Mutating a minibinder against hydrogenase maturation factor HypA

Target, HypA from Martelella lutilitoris: MHELSICESLVTIMEEEAERQKFTRVKRVCLEIGPFSGVEIDALRFSFEIAVRGTVAEDAVLDIEQPQTEAKCMVCGNKMAVEDHFAICPHCGSGQLQASGGNMLRIRALEVI

Starting minibinder: GRIIPENEVGKYDPYSKSPVPEETRRKVAEDLRANGIVVDNIMVLKRGEYWIAVYEDEDGDVILNLLRFDEDEDEFIII

Co-folded model of the target and the binder:
């Protein structure tokens, strides 16, 4: 499952940070998930609970922020707010969009012990 | 507890994985290049009967291309 594989990568990052920064537990993980990241949020939450078992992040709270991203149609120039990756220009119907971001999945913060 | 801010945590690479098979990701990249698009890293998403290619252009802007698969031509077509 794509989301489980993402969570396993996040755990790897957190385990490496625990060694580097000398913490033993992650209490909270704050994620930012852009609309073009290809992540199904409910699947991610389910996968996270599984992936963190036996790790420094076991029982961690997963806080997810899902910001909107503004995009511009590359055909007609109309601007629009985009909440997910399936977006079409409402003015001309083009699927060719340009945005200044929204492709990221980021750890915005960790709360640790 | 102590707060570790974003700039002190390792980064996740959004292009390291796609929810589609690797052969599909590669085919999309090849078809986009055949249309003159410069593509290094690409993420490919599927929604219903369509695909979405997500990549960064030379200026660092995020580009989305809505695609359909043309079974007769065996290629992905930008809509």
């Amino acid at each position: 499952m794509h989301e489980l594989s993402i969570c396993e990568s996040l755990v790897t990052i957190m385990e490496e940070e625990a060694e580097r920064q000398k913490f033993t537990r992650v209490k909270r993980v704050c994620l930012e998930i852009g609309p073009f990241s290809g992540v199904e949020i409910d699947a991610l939450r389910f996968s996270f609970e599984i992936a963190v078992r036996g790790t420094v992040a076991e029982d961690a709270v997963l806080d997810i922020e899902q910001p909107q991203t503004e995009a511009k149609c590359m055909v007609c120039g109309n601007k629009m707010a985009v909440e997910d990756h399936f977006a079409i220009c409402p003015h001309c119907g083009s699927g060719q969009l340009q945005a200044s971001g929204g492709n990221m999945l980021r750890i915005r913060a960790l709360e640790v012990i | 507890g102590r707060i570790i801010p974003e700039n002190e945590v390792g980064k996740y690479d959004p292009y390291s994985k796609s929810p589609v098979p690797e052969e599909t990701r590669r085919k999309v990249a090849e078809d986009l290049r055949a249309n003159g698009i410069v593509v290094d890293n690409i993420m490919v998403l599927k929604r219903g009967e369509y695909w979405i290619a997500v990549y960064e252009d030379e200026d660092g802007d995020v580009i989305l291309n809505l695609l359909r698969f043309d079974e007769d031509e065996d290629e992905f077509i930008i809509i």

All structures here are computed, and each binding outcome is a prediction drawn from the modelled interface rather than a measurement.

1. With the binder mutations p.Ile52Val + p.Asp61Asn, predicted affinity increases. The smaller Val52 still rests on target His85 and Phe86. Asn61 stays against target Gln98 but lacks the hydrogen bond that aspartate made, while binder Leu64 picks up target His85. These contacts don't reveal which mutation helps, and both go into the working design.

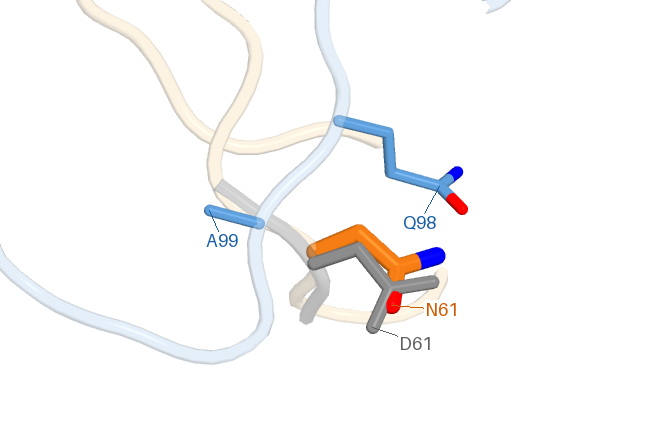
Binder p.Asp61Asn near target Gln98 and Ala99, with the old side chain gray, the new one orange and target residues blue. Here and below, any dashes link polar atoms that lie close in one sampled model; some don't hold up in repeat predictions, and the text doesn't count them.

2. The pair p.Tyr15Lys + p.Asn65His is predicted to be neutral. Binder Tyr15 loses its hydrogen bond to target Asn103, and the lysine finds no lasting partner. His65, like the asparagine, only grazes target Gly95 and Gln96. The Tyr15 bond may be dispensable, or new packing elsewhere may offset it. Neither mutation is kept.

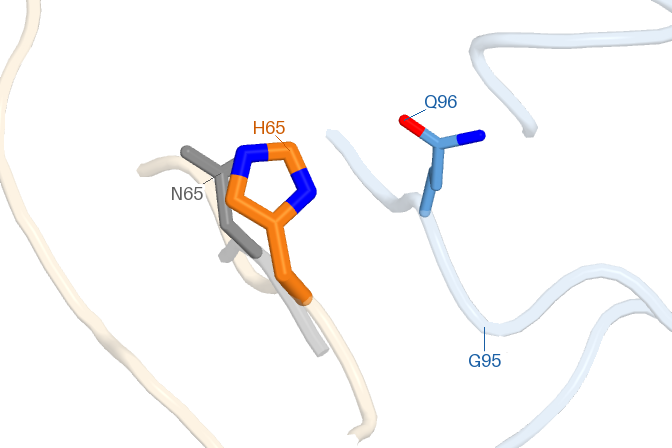
Binder p.Asn65His beside target Gly95 and Gln96.

3. Predicted affinity is essentially unchanged by p.Val9Glu. The binder's valine lay against target Ile107 and Leu110. Glutamate instead forms a salt bridge with target Arg20, but also sits near the like charge of target Glu17. The new attraction plausibly cancels against repulsion and lost hydrophobic contact, and Val9 stays.

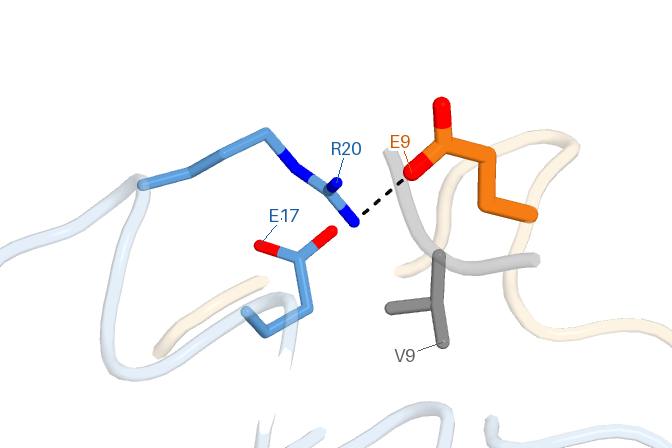
Binder p.Val9Glu with target Glu17 and Arg20, the old binder superimposed on the new pose.

4. The modelled interaction gets stronger with p.Glu6Leu. Glutamate in this binder loop formed salt bridges with target Arg106 and Arg108. Leucine gives those up and packs against target Glu17, Ile107 and Leu110, preserving the backbone hydrogen bond to Arg108. Covering nonpolar surface seems worth more here than ion pairs, which compete with water. Leu6 joins the working design.

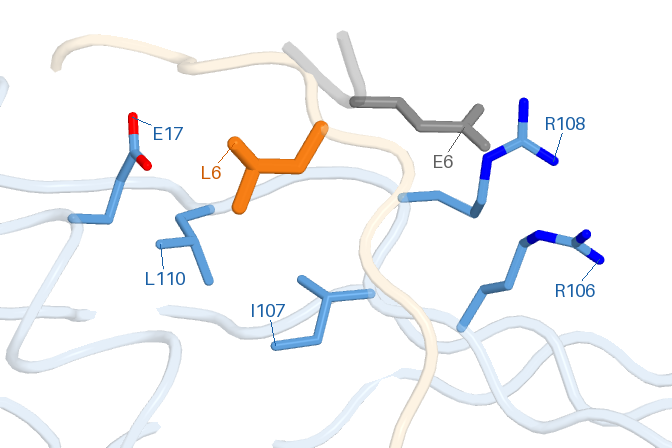
Binder p.Glu6Leu among target Glu17, Arg106, Ile107, Arg108 and Leu110.

5. Combining p.Gly10Glu + p.Val52Ile is predicted to be strongly deleterious. Binder Gly10 made a backbone hydrogen bond to target Leu105, whereas Glu10 loses it and merely brushes target Met104. Ile52 touches the same target His85 and Phe86 as valine. The disrupted backbone pairing is the likelier cause, although the mutations aren't separated. Both are discarded.

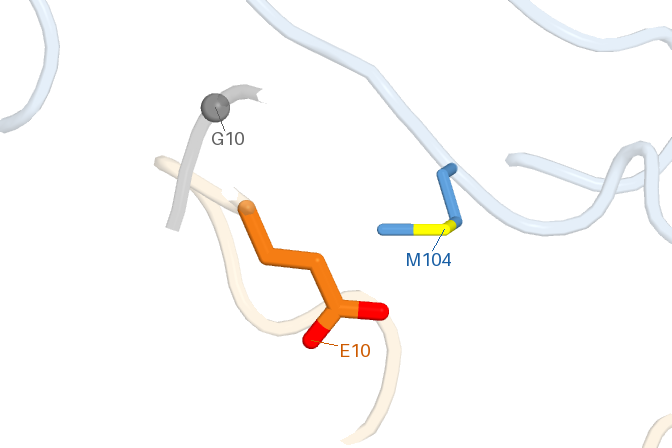
Binder p.Gly10Glu near target Met104, with the old binder overlaid on the new pose.

6. Predicted affinity decreases with p.Arg2Tyr + p.Asn7Trp. Binder Arg2, on the first strand, hydrogen bonded to the backbones of target Gln21 and Val112, and Asn7 bonded to target Arg106. Neither aromatic replacement keeps those bonds or packs appreciably against the target. Either loss could matter, and the working design stays as it is.

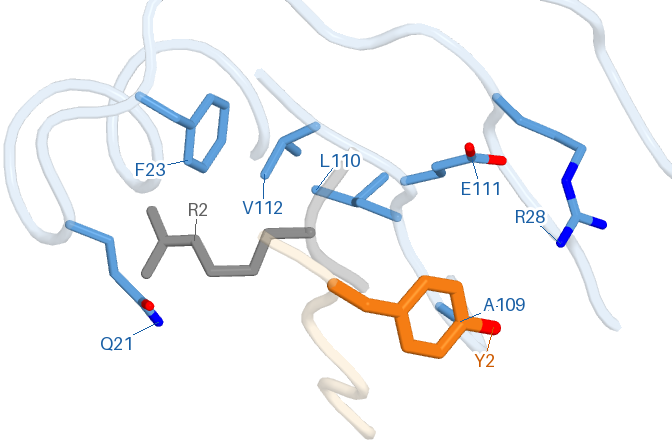
Binder p.Arg2Tyr near target Gln21, Leu110, Glu111 and Val112.

7. For p.Leu45Phe + p.Glu56Asp, the modelled interaction gets weaker. Phe45, on a binder strand, keeps leucine's contacts with target His85 and Phe86 and adds Gly38, but binder Met43 and Val54 lose touch with His85. The shorter Asp56 no longer hydrogen bonds to target Asn103. Crowding by the ring or the missing bond could be responsible, and the pair is dropped.

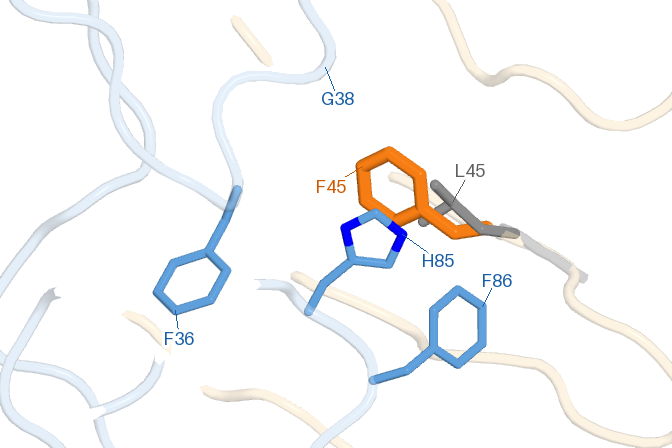
Binder p.Leu45Phe with target Phe36, Gly38, His85 and Phe86.

8. Together, p.Gly10Ile + p.Lys17Arg are predicted to be beneficial. Binder Ile10 retains glycine's backbone bond to target Leu105 and adds side-chain packing on target Ile6, Leu10 and Leu105. Binder Lys17 had no persistent contact, but arginine forms a salt bridge with target Glu3, bonds to the Gly38 backbone and lies against Glu40. Both suit their surroundings, one hydrophobic and the other acidic, so the credit can't be divided. Both are carried forward.

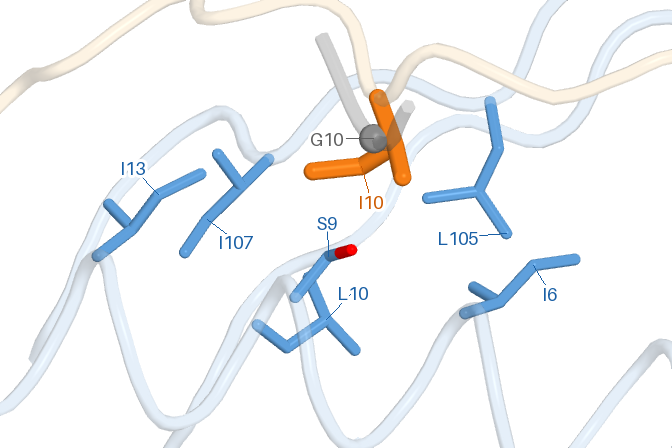
Binder p.Gly10Ile among target Ile6, Leu10, Ile13, Leu105 and Ile107.

9. With p.Leu45Tyr + p.Val62Ile, predicted affinity decreases. Binder Tyr45 still contacts target His85 and Phe86, but binder Met43 and Val54 again lose His85, as they did with phenylalanine. Ile62 keeps its backbone bond to target Ala99, while its packing shifts from target Phe36 toward Ala99 and Gly101. Either larger side chain may fit less well, and neither is retained.

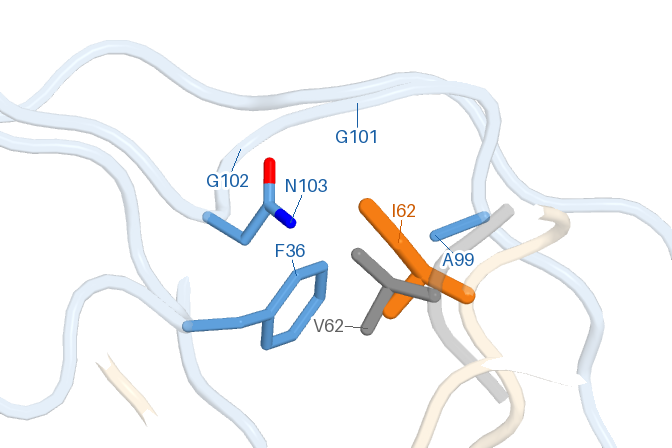
Binder p.Val62Ile with target Phe36, Ala99, Gly101 and Asn103.

10. The modelled interaction gets much weaker with p.Met43Phe + p.Leu64Met. Binder Met43 packed against target His85, which the rigid phenylalanine hardly reaches. Met64 reproduces leucine's contacts with target Phe36 and Leu97, including the backbone bond to Leu97. The contacts don't account well for so large a drop. The working design keeps Met43 and Leu64.

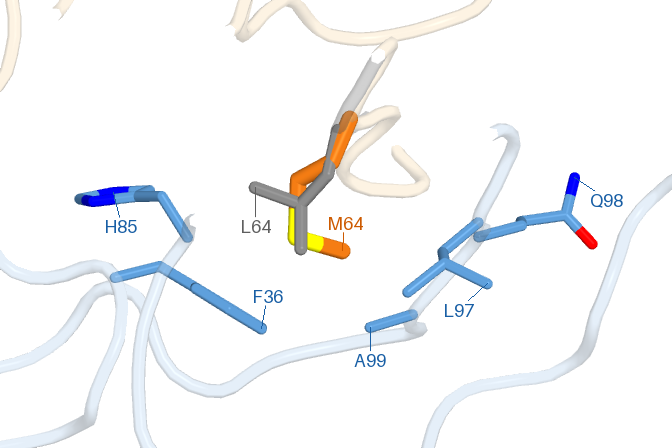
Binder p.Leu64Met near target Phe36, His85 and Leu97.

11. Pairing p.Leu45Met + p.Glu56Asp leaves predicted affinity about the same. The binder's flexible Met45 covers target His85 and Phe86 as leucine does, and Asp56 again gives up the bond to target Asn103. Since Asp56 is tolerated here, the phenylalanine at 45 becomes the likelier liability in trial 7. The pair is not adopted.

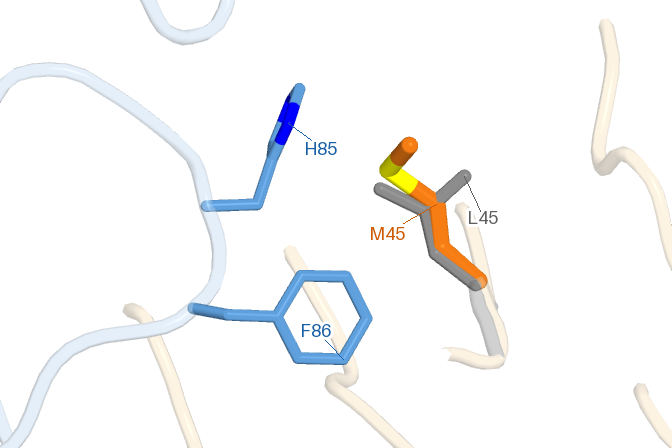
Binder p.Leu45Met against target His85 and Phe86.

12. On its own, p.Ile79Gln is predicted to be neutral. The binder's last residue loses a backbone hydrogen bond to target Gly95 and now only skims Ser94, Gly95 and Gln96. Chain ends often fray, which may be why that bond counts for little. Ile79 remains.

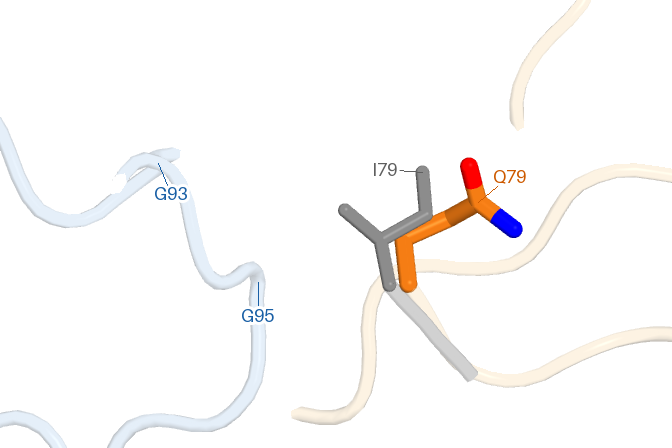
Binder p.Ile79Gln near target Gly93 and Gly95.

13. The modelled interaction holds steady with p.Arg2Thr + p.Ile3Asn. Binder Thr2 preserves the backbone pairing with target Val112, though it loses arginine's packing there and its bond to target Gln21. Asn3 gives up isoleucine's contact with target Glu111. These side chains appear to matter little, so the decline in trial 6 may reflect lost backbone pairing or the tryptophan at 7. Neither mutation is carried forward.

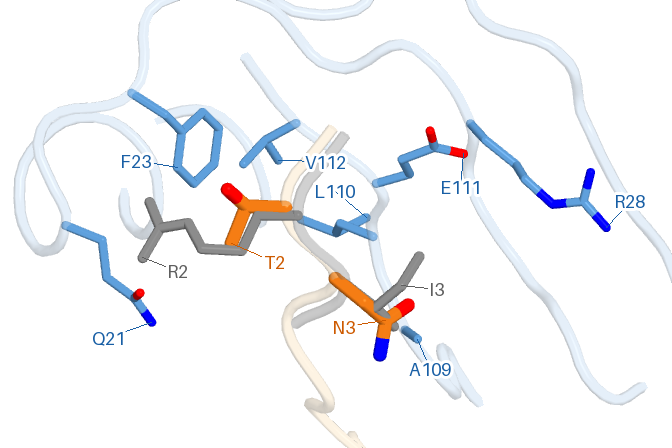
Binder p.Arg2Thr + p.Ile3Asn near target Gln21, Leu110, Glu111 and Val112.

14. Predicted affinity decreases for p.Val62Tyr + p.Asn65Thr. Binder Tyr62 has the same partners as valine, target Phe36, Asn103 and the Ala99 backbone, and Thr65 remains at the fringe of the interface. Elsewhere, binder Tyr15 loses its bond to target Asn103 and Pro14 leaves target Ser37. The bulky ring may disturb that loop, but the contacts leave the cause open. Both mutations are set aside.

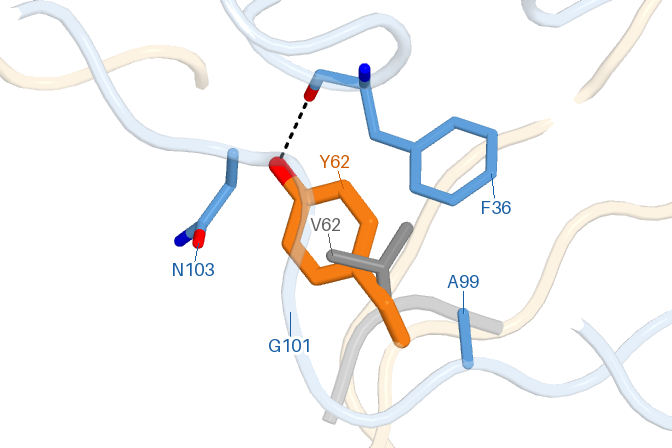
Binder p.Val62Tyr with target Phe36, Ala99, Gly101 and Asn103.

15. The combination p.Leu45Phe + p.Leu66Ala is predicted to be deleterious. Binder Leu45 and Leu66 both packed on target Phe86, and neither replacement does. Phe45 holds on to target His85, and Ala66 keeps the backbone bond to target Gly95. Poorer coverage of the Phe86 ring is a reasonable explanation, and both leucines stay.

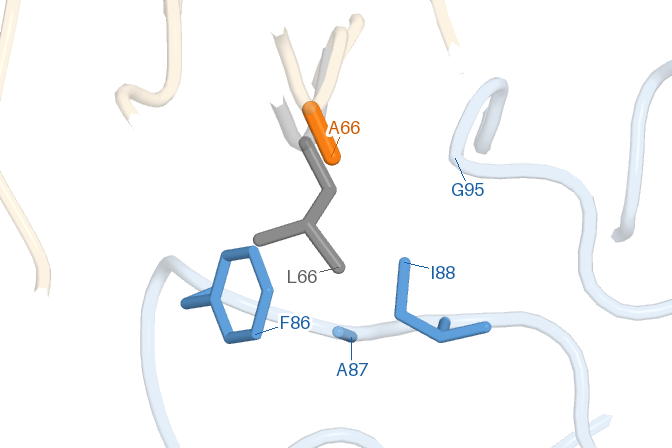
Binder p.Leu66Ala near target Phe86, Ala87, Ile88 and Gly95.

16. With p.Glu8Asp + p.Ile10Tyr, the modelled interaction gets weaker. Binder Asp8 is clear of target Glu17's like charge but loses glutamate's backbone bond to target Ile107, and binder Asn7 loses its backbone bonds too. Tyr10 hydrogen bonds to target Ser9 and reaches Ile13, yet drops the backbone bond to Leu105. This stretch of strand pairing seems to come loose, so the working design is unchanged.

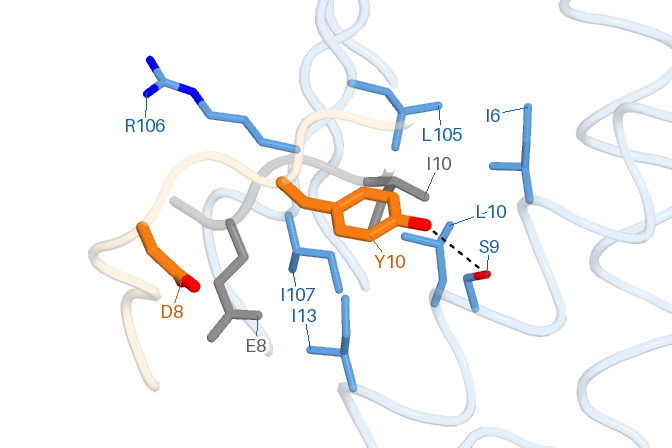
Binder p.Glu8Asp + p.Ile10Tyr with target Ser9, Leu10, Ile13, Leu105, Arg106 and Ile107.

17. Tried alone, p.Ile10Tyr decreases predicted affinity. This time the binder's tyrosine keeps the backbone bond to target Leu105 and bonds to target Ser9, but it lacks isoleucine's packing on target Leu10. Binder Pro14 and Ser16 also lose their contacts with target Ser37 and His2. A compact aliphatic side chain apparently fits this patch better than a long ring with a polar tip. Ile10 is kept.

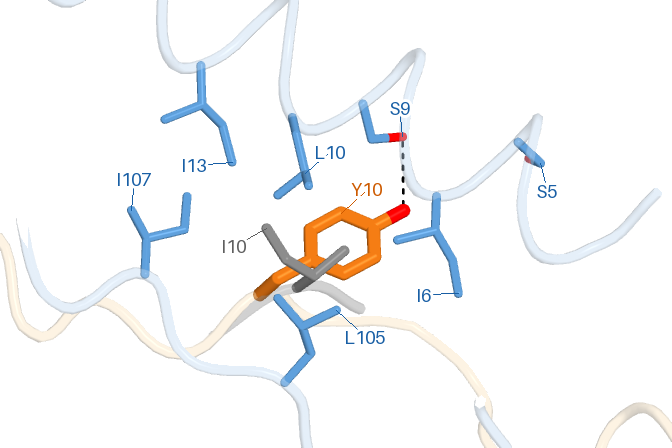
Binder p.Ile10Tyr among target Ile6, Ser9, Leu10 and Leu105.

18. Introducing p.Asn65Leu is predicted to be neutral. Leucine on this binder strand packs against target Gln96, which asparagine scarcely touched. Light contact with a polar side chain probably offers little, consistent with the neutral trial that included His65. The working design retains Asn65.

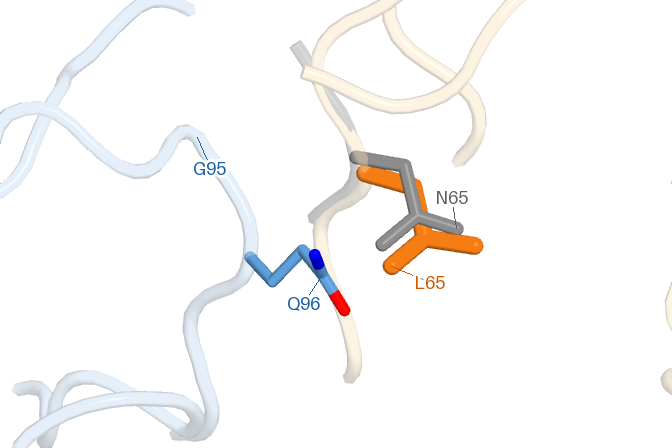
Binder p.Asn65Leu beside target Gly95 and Gln96.

19. Predicted affinity decreases with p.Leu6Trp + p.Val52Leu. Binder Trp6 keeps leucine's partners and adds target Ile13, but neighbouring binder Asn7 loses its backbone bonds to target Ile107 and Arg108. Leu52 contacts target His85 and Phe86 as valine did. The indole may pry the strands apart, though Leu52 could contribute. Neither mutation is kept.

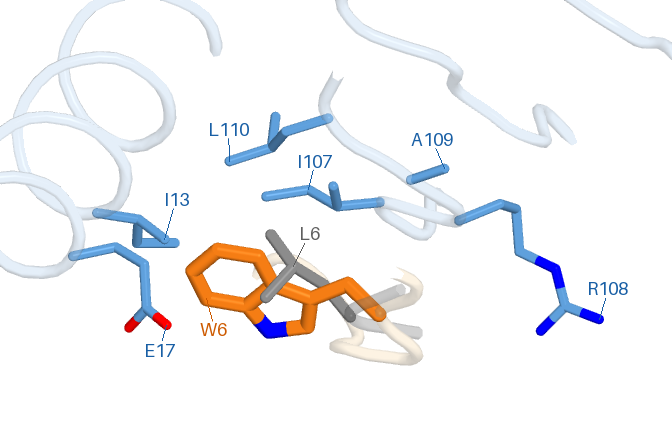
Binder p.Leu6Trp among target Ile13, Glu17, Ile107, Arg108 and Leu110.

The best design overall is the working design from trial 8, carrying p.Glu6Leu + p.Gly10Ile + p.Lys17Arg + p.Ile52Val + p.Asp61Asn. Its predicted affinity is far higher than the starting design's, and its interface is modelled with confidence.

Final minibinder: GRIIPLNEVIKYDPYSRSPVPEETRRKVAEDLRANGIVVDNIMVLKRGEYWVAVYEDEDGNVILNLLRFDEDEDEFIII

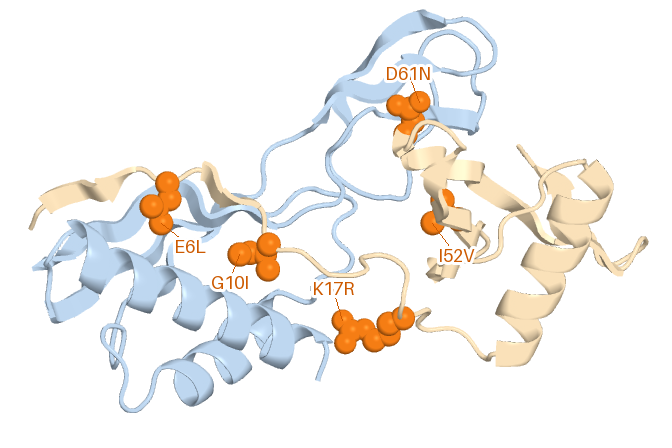
The final complex, with HypA pale blue, the binder pale orange and side chains that differ from the start as orange spheres.

The predictions favor a binder that pairs its backbone with two stretches of HypA: binder residues 2 to 10 along target Leu105 to Val112, and binder Val62, Leu64 and Leu66 along target Gly95 to Ala99. Medium-sized aliphatic side chains suit the hydrophobic surface beside these stretches. Leucine at binder position 6, against target Ile107 and Leu110, is the one improvement isolated by a single mutation. Isoleucine at 10 covers target Ile6, Leu10 and Leu105, and comes paired with an arginine at 17 that reaches target Glu3.

Around target His85 and Phe86, the models favor binder Met43, leucine or methionine at 45, Val52 and Leu66, while binder Val62 and Leu64 cover target Phe36. These preferences rest on paired mutations and are less certain. Binder positions 3, 9, 15, 56, 65 and 79 each tolerate at least one substitution.

The main things to avoid are extra bulk and broken backbone pairing. Every trial that puts a large aromatic at binder position 2, 6, 7, 10, 43, 45 or 62 lowers predicted affinity, although only Tyr10 is tested alone. Glutamate at 10 and alanine at 66 also appear only in designs predicted to bind more weakly.